Scientist: The target is a CENP-V/GFA domain-containing protein from Alphaproteobacteria.

Target sequence: MTLYKGSCHCGAIAVELETETDPAEIDVRECQCSFCRAHGAVSASDSNGLIRYIERKPGSIHRYRFGSKTCDFIICRHCGVYLGATMEDDETPGYSTTQIKHFEDRALFTKQTKHPDYDGEPLEYRLARRRKNWTPIAG

Starting binder sequence: QPNLTPAERRYQRYRRWEVRLQLRLRRLVQRRREQGGEGTPELNAQIARAKRLIRIAERLMRSA

This is the structural model for those sequences.
């Protein structure tokens, strides 16, 4: 297992991805939704990894929701950096897709970026796709 | 001083175990969902055991 570390700009929120997957083989996506377009967000999902969002300063995580309101977009309340999206789950701690540019080792995430368009995707399929493909959140 | 202390080595061992247990829980829950959500008695027992072992691993990490 290798630990990959990231953070928001001010350091109030740390991100830890623990995985055996080579970063070059981790799927990378630029979602075409209006929020992701506004951020230029390029995100990694590793179903065999484990991710943590750590508040180094309590209360630093701002959770933004829009559209179907099925996930939280994790934004630092202090510096405004968008880190990644999380989806709650009633049986596990949930799932996440996380921006690659906040990682110290961001240059290792070299897999060709996909540009999926999820417009019109039924809600049930969207939730199932996230459960299958997104990175498990640690408890 | 390049190496982990004994306490740090114990912590890293428990952390690796906890990570594997979390990934196992996710796979078991996904399998139950693909089977219609009720699961079998064996699958449900495996899920319950994984949850218990995760709590143990977390406790050991805190005390390492």
């Amino acid at each position: 297992m290798t630990l990959y570390k990231g953070s928001c700009h001010c350091g109030a929120i740390a991100v830890e991805l623990e995985t055996e997957t080579d970063p070059a083989e981790i799927d990378v996506r630029e979602c075409q939704c209006s929020f992701c377009r506004a951020h230029g967000a390029v995100s990694a999902s590793d179903s065999n990894g484990l991710i943590r969002y750590i508040e180094r300063k309590p209360g630093s995580i701002h959770r933004y929701r829009f559209g179907s309101k099925t996930c939280d977009f994790i934004i630092c309340r202090h510096c405004g950096v968008y880190l990644g999206a999380t989806m709650e789950d009633d049986e596990t701690p949930g799932y996440s897709t996380t921006q690659i540019k906040h990682f110290e080792d961001r240059a290792l995430f070299t897999k060709q970026t996909k540009h999926p368009d999820y417009d019109g995707e039924p809600l049930e399929y969207r939730l199932a796709r996230r459960r299958k493909n997104w990175t498990p959140i640690a408890g | 001083q390049p190496n982990l202390t004994p306490a740090e080595r114990r912590y890293q061992r428990y952390r690796r175990w906890e990570v594997r247990l979390q990934l196992r829980l996710r796979r078991l829950v996904q399998r139950r969902r693909e089977q219609g959500g009720e699961g079998t008695p064996e699958l449900n027992a495996q899920i319950a055991r994984a949850k218990r072992l995760i709590r143990i691993a977390e406790r050991l990490m805190r005390s390492a």

All structures and binding outcomes here are computed predictions rather than measurements.

Binder R15, in the first helix, forms salt bridges with target E16 and E18, close to the target's positive R52. Should I expect R15->Q to leave binding intact, or change it?

Colleague: Change it for the worse, by prediction, so the starting design stays the running best. The mutant has no reliable placement on the target. Neutral glutamine probably gives up the attraction to those glutamates without adding anything in return.

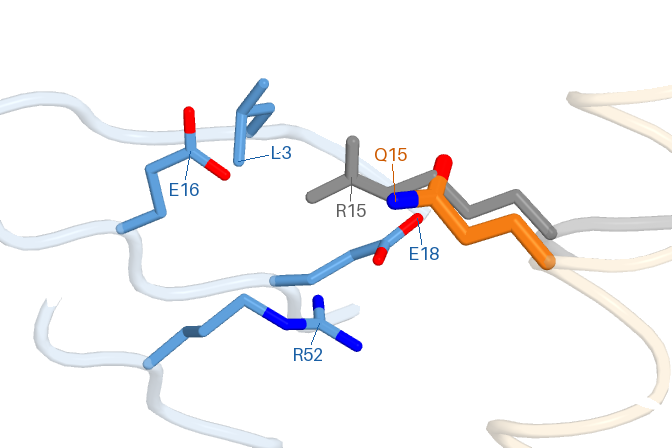
R15->Q, with the old side chain in gray, the new one in orange and target L3, E16, E18 and R52 in blue. The close-ups each come from a single predicted structure, whose polar contacts are dashed; the discussion ignores those that don't recur across predictions.

Scientist: Besides R15's bridges, binder E18 pairs with target R52 and binder R32 with target E91, which binder K51 grazes. Would you estimate that R15->Q + E18->S + R32->M + K51->Q strengthens, weakens or preserves binding?

Colleague: Weakens, by this estimate, and no dependable complex emerges. Neutralizing the salt bridges is a plausible cause, though the swaps' shares are unclear.

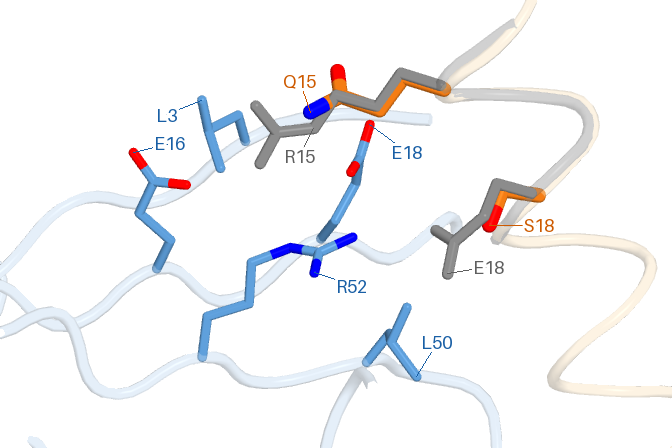
R15->Q + E18->S laid onto the earlier pose, near target E16, E18, L50 and R52.

Scientist: Binder R33 bridges to target D89 and D90, hydrogen-bonds to Y95 and lies against the like-charged R131. What does R33->F do to binding?

Colleague: It is predicted to impair binding, leaving the binder's position uncertain. A wholly nonpolar ring may be a poor match for such a charged patch.

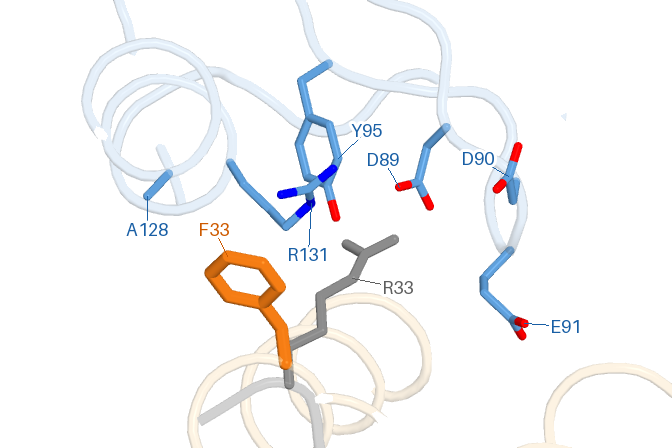
R33->F beside target D89, D90, Y95 and R131.

Scientist: Binder Q22 rests on target L50 and A138. Does Q22->Y weaken or strengthen binding?

Colleague: Strengthens it greatly in the prediction, making this the running best. Y22 keeps those contacts, reaches target P93 and hydrogen-bonds to the backbone of target G139. The ring probably covers this nonpolar patch more fully while its hydroxyl anchors the edge. Elsewhere, binder K51 gains a salt bridge to target E91 and binder R15 settles against target R52, while binder V29 leaves target T92.

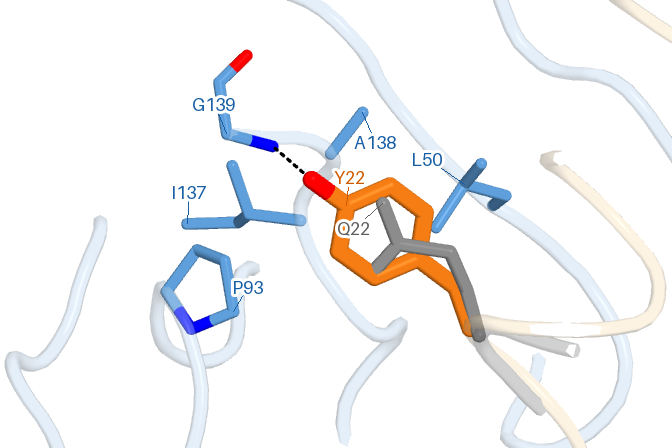
Q22->Y among target L50, P93, A138 and G139.

Scientist: Binder L23 now sits against target N48 and G49. Rank L23->M against the running best: which binds more strongly?

Colleague: The running best, as modelled. M23 touches target N48 but loses G49, so a longer, more flexible chain may fit this loop less snugly.

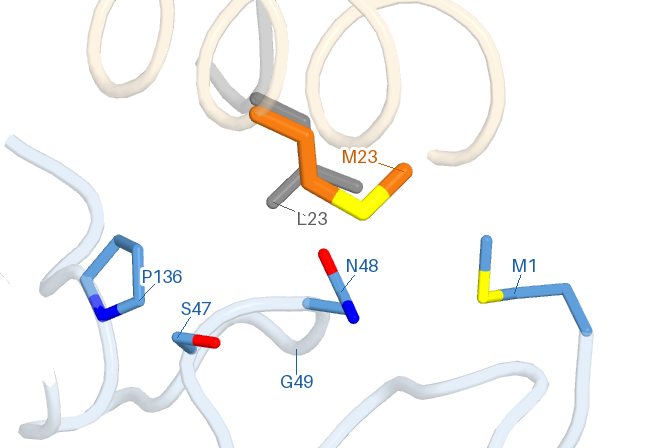
L23->M near target S47, N48 and G49.

Scientist: Binder R32 has that salt bridge to target E91. R32->L: good idea or bad idea for binding?

Colleague: Neither, really. Predicted binding holds steady, and the swap isn't kept. L32 only brushes target E91, but binder K51 nestles against that glutamate and binder V29 regains target T92, which may compensate.

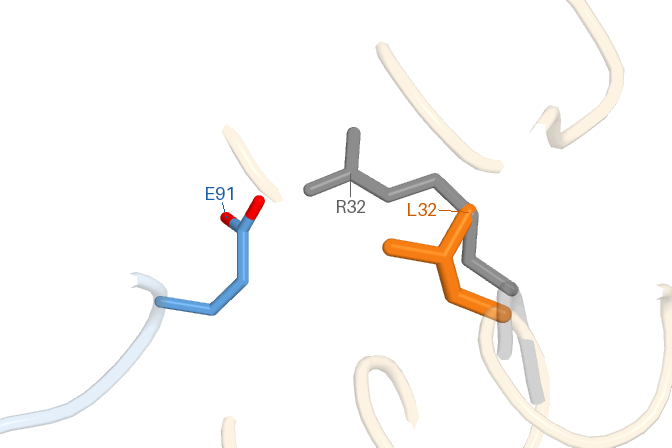
R32->L beside target E91.

Scientist: Back to binder L23, on target N48 and G49. Should I expect L23->G to leave binding intact, or change it?

Colleague: Expect a change for the worse. G23 makes no lasting contact, and among other shifts binder R33 loses its hydrogen bond to target Y95. New contacts form with target M1, E18 and L50, but apparently don't make up for the missing side chain. Glycine may also loosen the helix.

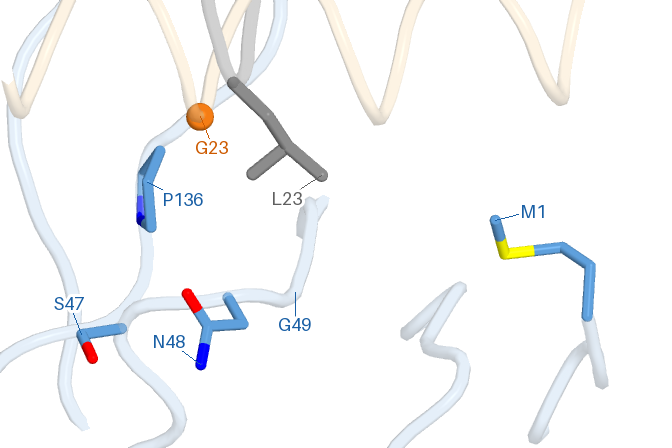
L23->G near target M1, N48 and G49.

Scientist: Binder R26 hydrogen-bonds to the target backbone at S47, R131, K132 and W134, and lies against S47, Y95 and P136. Binder R15 bridges to target E16 and E18, while binder V29 and K51 meet target E91. What's your estimate for R15->F + R26->L + V29->I + K51->L?

Colleague: Binding weakens sharply, by this estimate, with no trustworthy bound arrangement. Nonpolar side chains cannot reproduce those hydrogen bonds and salt bridges, which likely matters, but no single swap can be blamed.

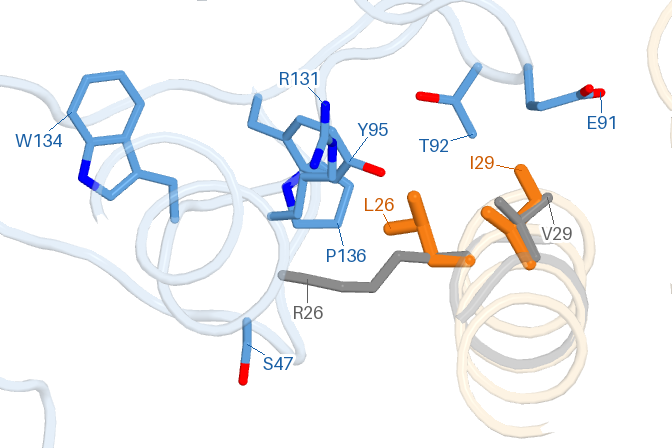
R26->L + V29->I laid onto the earlier pose, with target S47, E91, Y95, R131 and W134.

Scientist: Binder V19 is tucked against target M1, E18 and L50. Explain what V19->I does to binding.

Colleague: It severely impairs predicted binding. I19 keeps target E18 and L50 but loses M1, and binder R26 comes off target Y95. The site may be too tight for an extra carbon, although these modest contact changes don't explain so large a drop.

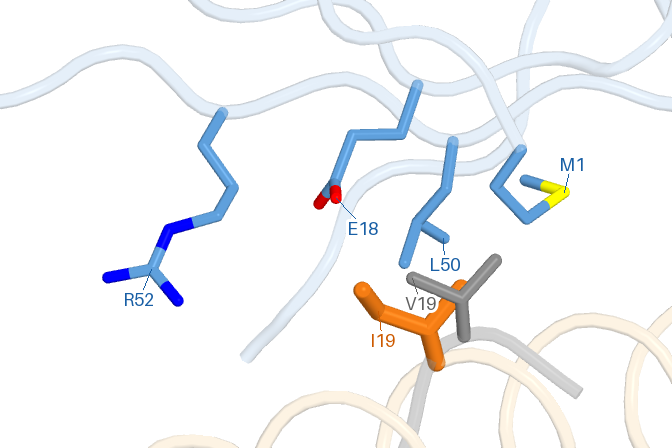
V19->I among target M1, E18, L50 and R52.

Scientist: Binder E38 sits in a loop, with no persistent target contact. Does E38->R weaken or strengthen binding?

Colleague: Neither; it's computed to be steady, and the running best stands. R38 finds no regular partner either, so the charge reversal is probably too distant to matter.

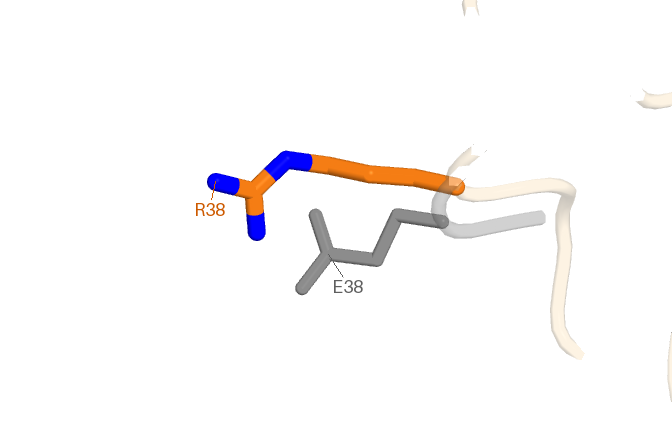
E38->R, with no target residue close enough to draw.

Scientist: Again binder L23, against target N48 and G49. Which binds more strongly, L23->V or the running best?

Colleague: The mutant is predicted to be stronger and becomes the running best. V23 keeps both contacts. Binder R16 and R20 now reach target M1, and R20 bridges to target E20, though binder R15 no longer leans on target R52. Given methionine and glycine, I infer that a compact side chain preserves the packing while letting the helix settle.

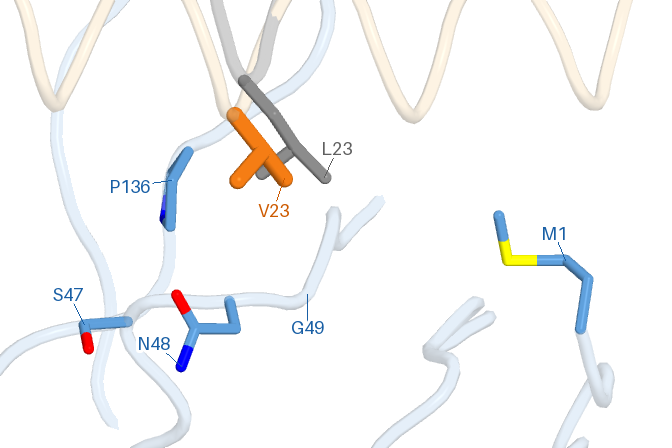
L23->V near target M1, N48 and G49.

Scientist: Binder R15 pairs with target E16 and E18, binder E18 with target R52, and binder R32 and K51 with target E91. R15->V + E18->R + R32->K + K51->R: good idea or bad?

Colleague: Good idea: predicted affinity rises, and all four swaps join the running best. V15 only skims target M1 and E18, while binder R18 takes over the bridge to target E18 and rests on L50, despite target R52 nearby. Binder K32 and R51 both bridge to target E91, with R51 also bonding to its backbone. Binder R20 loses target M1, and binder V23 loses target G49. The positive charges may be better placed overall, but the credit belongs to the set.

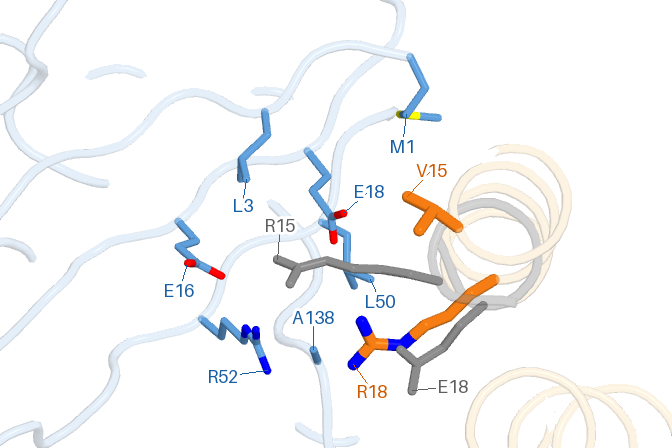
R15->V + E18->R near target M1, E16, E18, L50 and R52.

Scientist: Binder V19 and Y22 cover the patch around target L50. Binder V15 skims target M1 and E18, and binder Q30 grazes target R131. Should V15->R + V19->F + Y22->R + Q30->R leave binding intact, or change it?

Colleague: Change it, much for the worse in the model, which cannot place the binder with confidence. Crowding at position 19 and losing the tyrosine ring are plausible causes, though neither is isolated here.

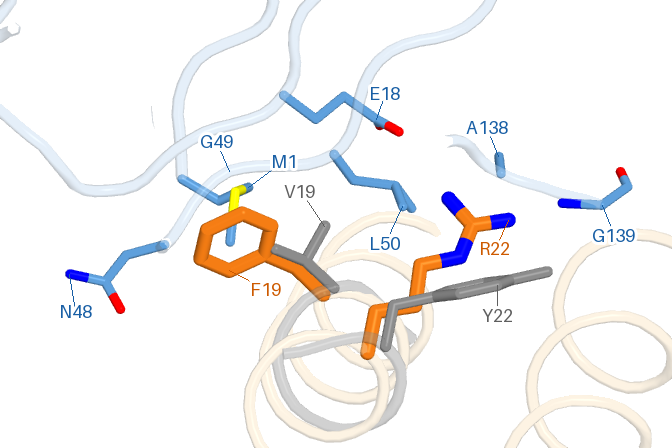
V19->F + Y22->R laid onto the earlier pose, with target M1, E18, L50, A138 and G139.

Scientist: Binder R16 touches target M1, binder V19 meets target M1, E18 and L50, binder R26 grips the target backbone, and binder R27 hydrogen-bonds to target N48. Does R16->I + V19->I + R26->N + R27->Q strengthen, weaken or preserve binding?

Colleague: Weakens it greatly, by this estimate. Both isoleucines retain the old contacts, but Q27 has no stable partner, and N26 only touches and hydrogen-bonds to target Y95. Asparagine seems too short to reach the backbone sites. Still, V19->I is costly alone, so position 26 can't take all the blame.

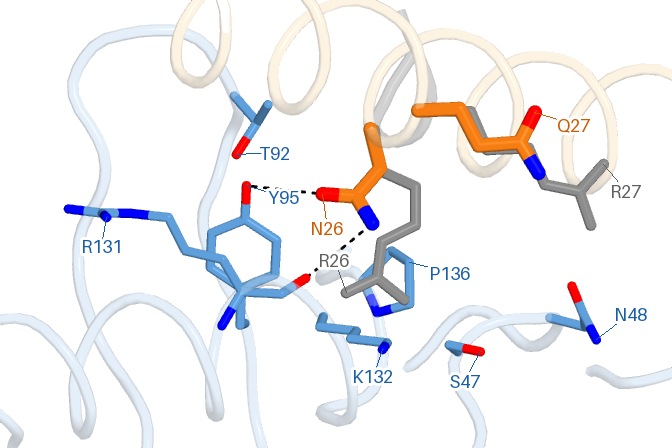
R26->N + R27->Q near target S47, N48, Y95, R131 and K132.

Scientist: Binder Y22 lies on target L50, P93 and A138, binder R26 holds the target backbone, and binder K32 and R33 pair with the target's acidic D89 to E91 loop. What does Y22->Q + R26->Q + K32->R + R33->Y do?

Colleague: It badly impairs modelled binding, and no convincing pose remains. Undoing the favorable tyrosine probably contributes, perhaps along with losing R26's hydrogen bonds.

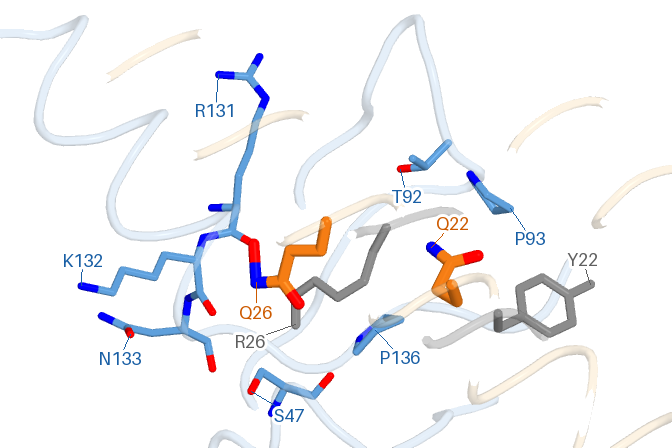
R26->Q + Y22->Q near target S47, P93, R131, K132 and P136.

Scientist: Binder Q30 only just reaches target R131. Does Q30->N weaken or strengthen binding?

Colleague: Neither; predicted binding is steady, so Q30 stays. N30 sits against target R131 and hydrogen-bonds to its backbone, but binder R33 loses its bond to target Y95. The gain and loss may cancel.

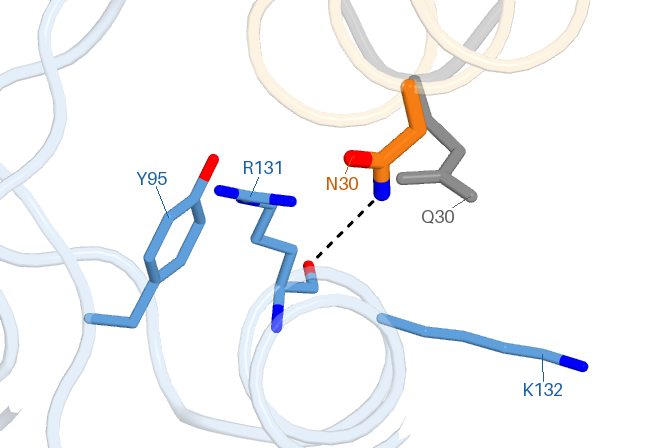
Q30->N beside target Y95, R131 and K132.

Scientist: Binder R33 still engages target D89, D90, Y95 and R131. How does R33->H rank against the running best?

Colleague: They look equivalent in the prediction, and R33 is retained. H33 keeps only the packing against target R131, while binder Q30 picks up target K132. The salt bridges thus seem dispensable here. Histidine's polarity may suit the site better than phenylalanine, though that swap is in a different background.

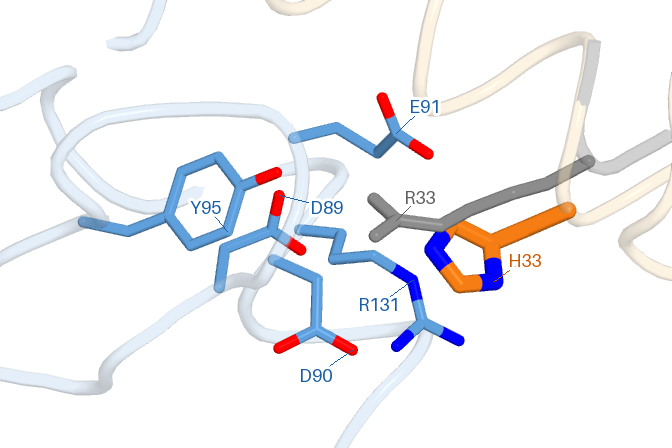
R33->H near target D89, D90, Y95 and R131.

Scientist: Binder V15 brushes target M1 and E18, while binder Y22, R26 and R33 hold the target's L50 patch, backbone sites and acidic loop, respectively. V15->L + Y22->K + R26->V + R33->P: good idea or bad?

Colleague: Bad idea; predicted binding drops steeply, and the binder docks differently. L15 now meets target R131 and K132, K22 bonds to the backbone of target N48, V26 lands on target L50, and P33 makes no lasting contact. Losing the central side chains and putting proline in a helix may together undo the original fit.

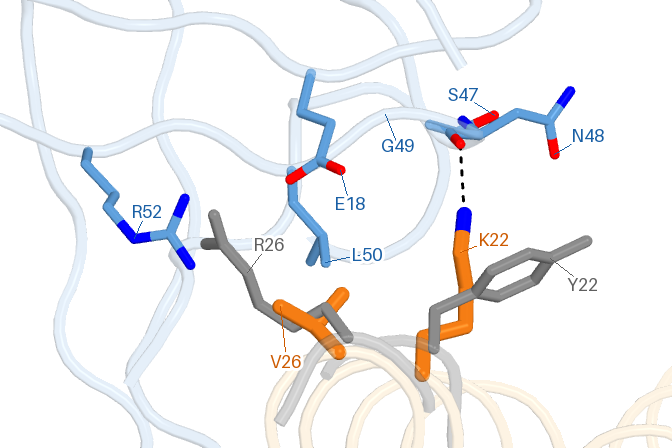
R26->V + Y22->K, with the old binder laid onto the new pose, near target N48, G49 and L50.

Scientist: Which design comes out best overall?

Colleague: The one carrying R15->V + E18->R + Q22->Y + L23->V + R32->K + K51->R. Its interface is confidently modelled, and it is predicted to bind far better than the start.

Final binder sequence: QPNLTPAERRYQRYVRWRVRLYVRLRRLVQRKREQGGEGTPELNAQIARARRLIRIAERLMRSA

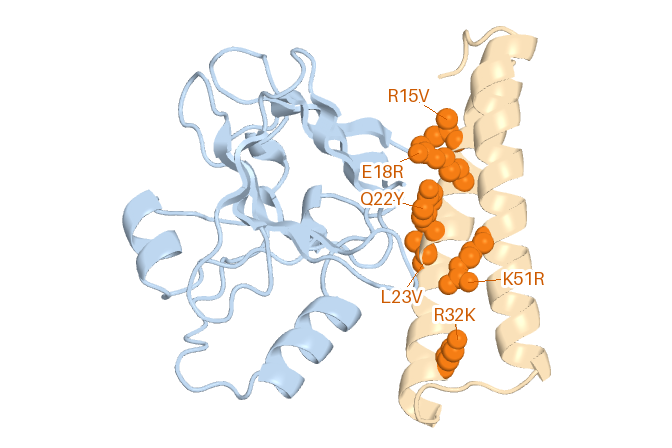
The whole final complex, with the target in pale blue, the binder in pale orange and side chains that differ from the start as orange spheres.

Scientist: So what does this target want from a binder?

Colleague: The predictions favor an interface carried mainly by the binder's first helix. Tyrosine at 22 is the clearest gain, covering target L50, P93 and A138 and bonding to G139. Beside it they favor compact valines, at 19 against target M1, E18 and L50, and at 23 against target N48. Arginine at 26 appears to anchor the helix to the target backbone, although it is only ever swapped alongside other residues.

Around that core they favor positive side chains facing acidic ones: binder R18 to target E18, binder R20 to target E20, and binder K32 and second-helix R51 to target E91. There is latitude for leucine at binder position 32, asparagine at 30, histidine at 33 or arginine at 38. The predictions argue against extra bulk at 19, methionine or glycine at 23, phenylalanine at 33, shortening R26, and removing the charge at 15 without another partner for target E18.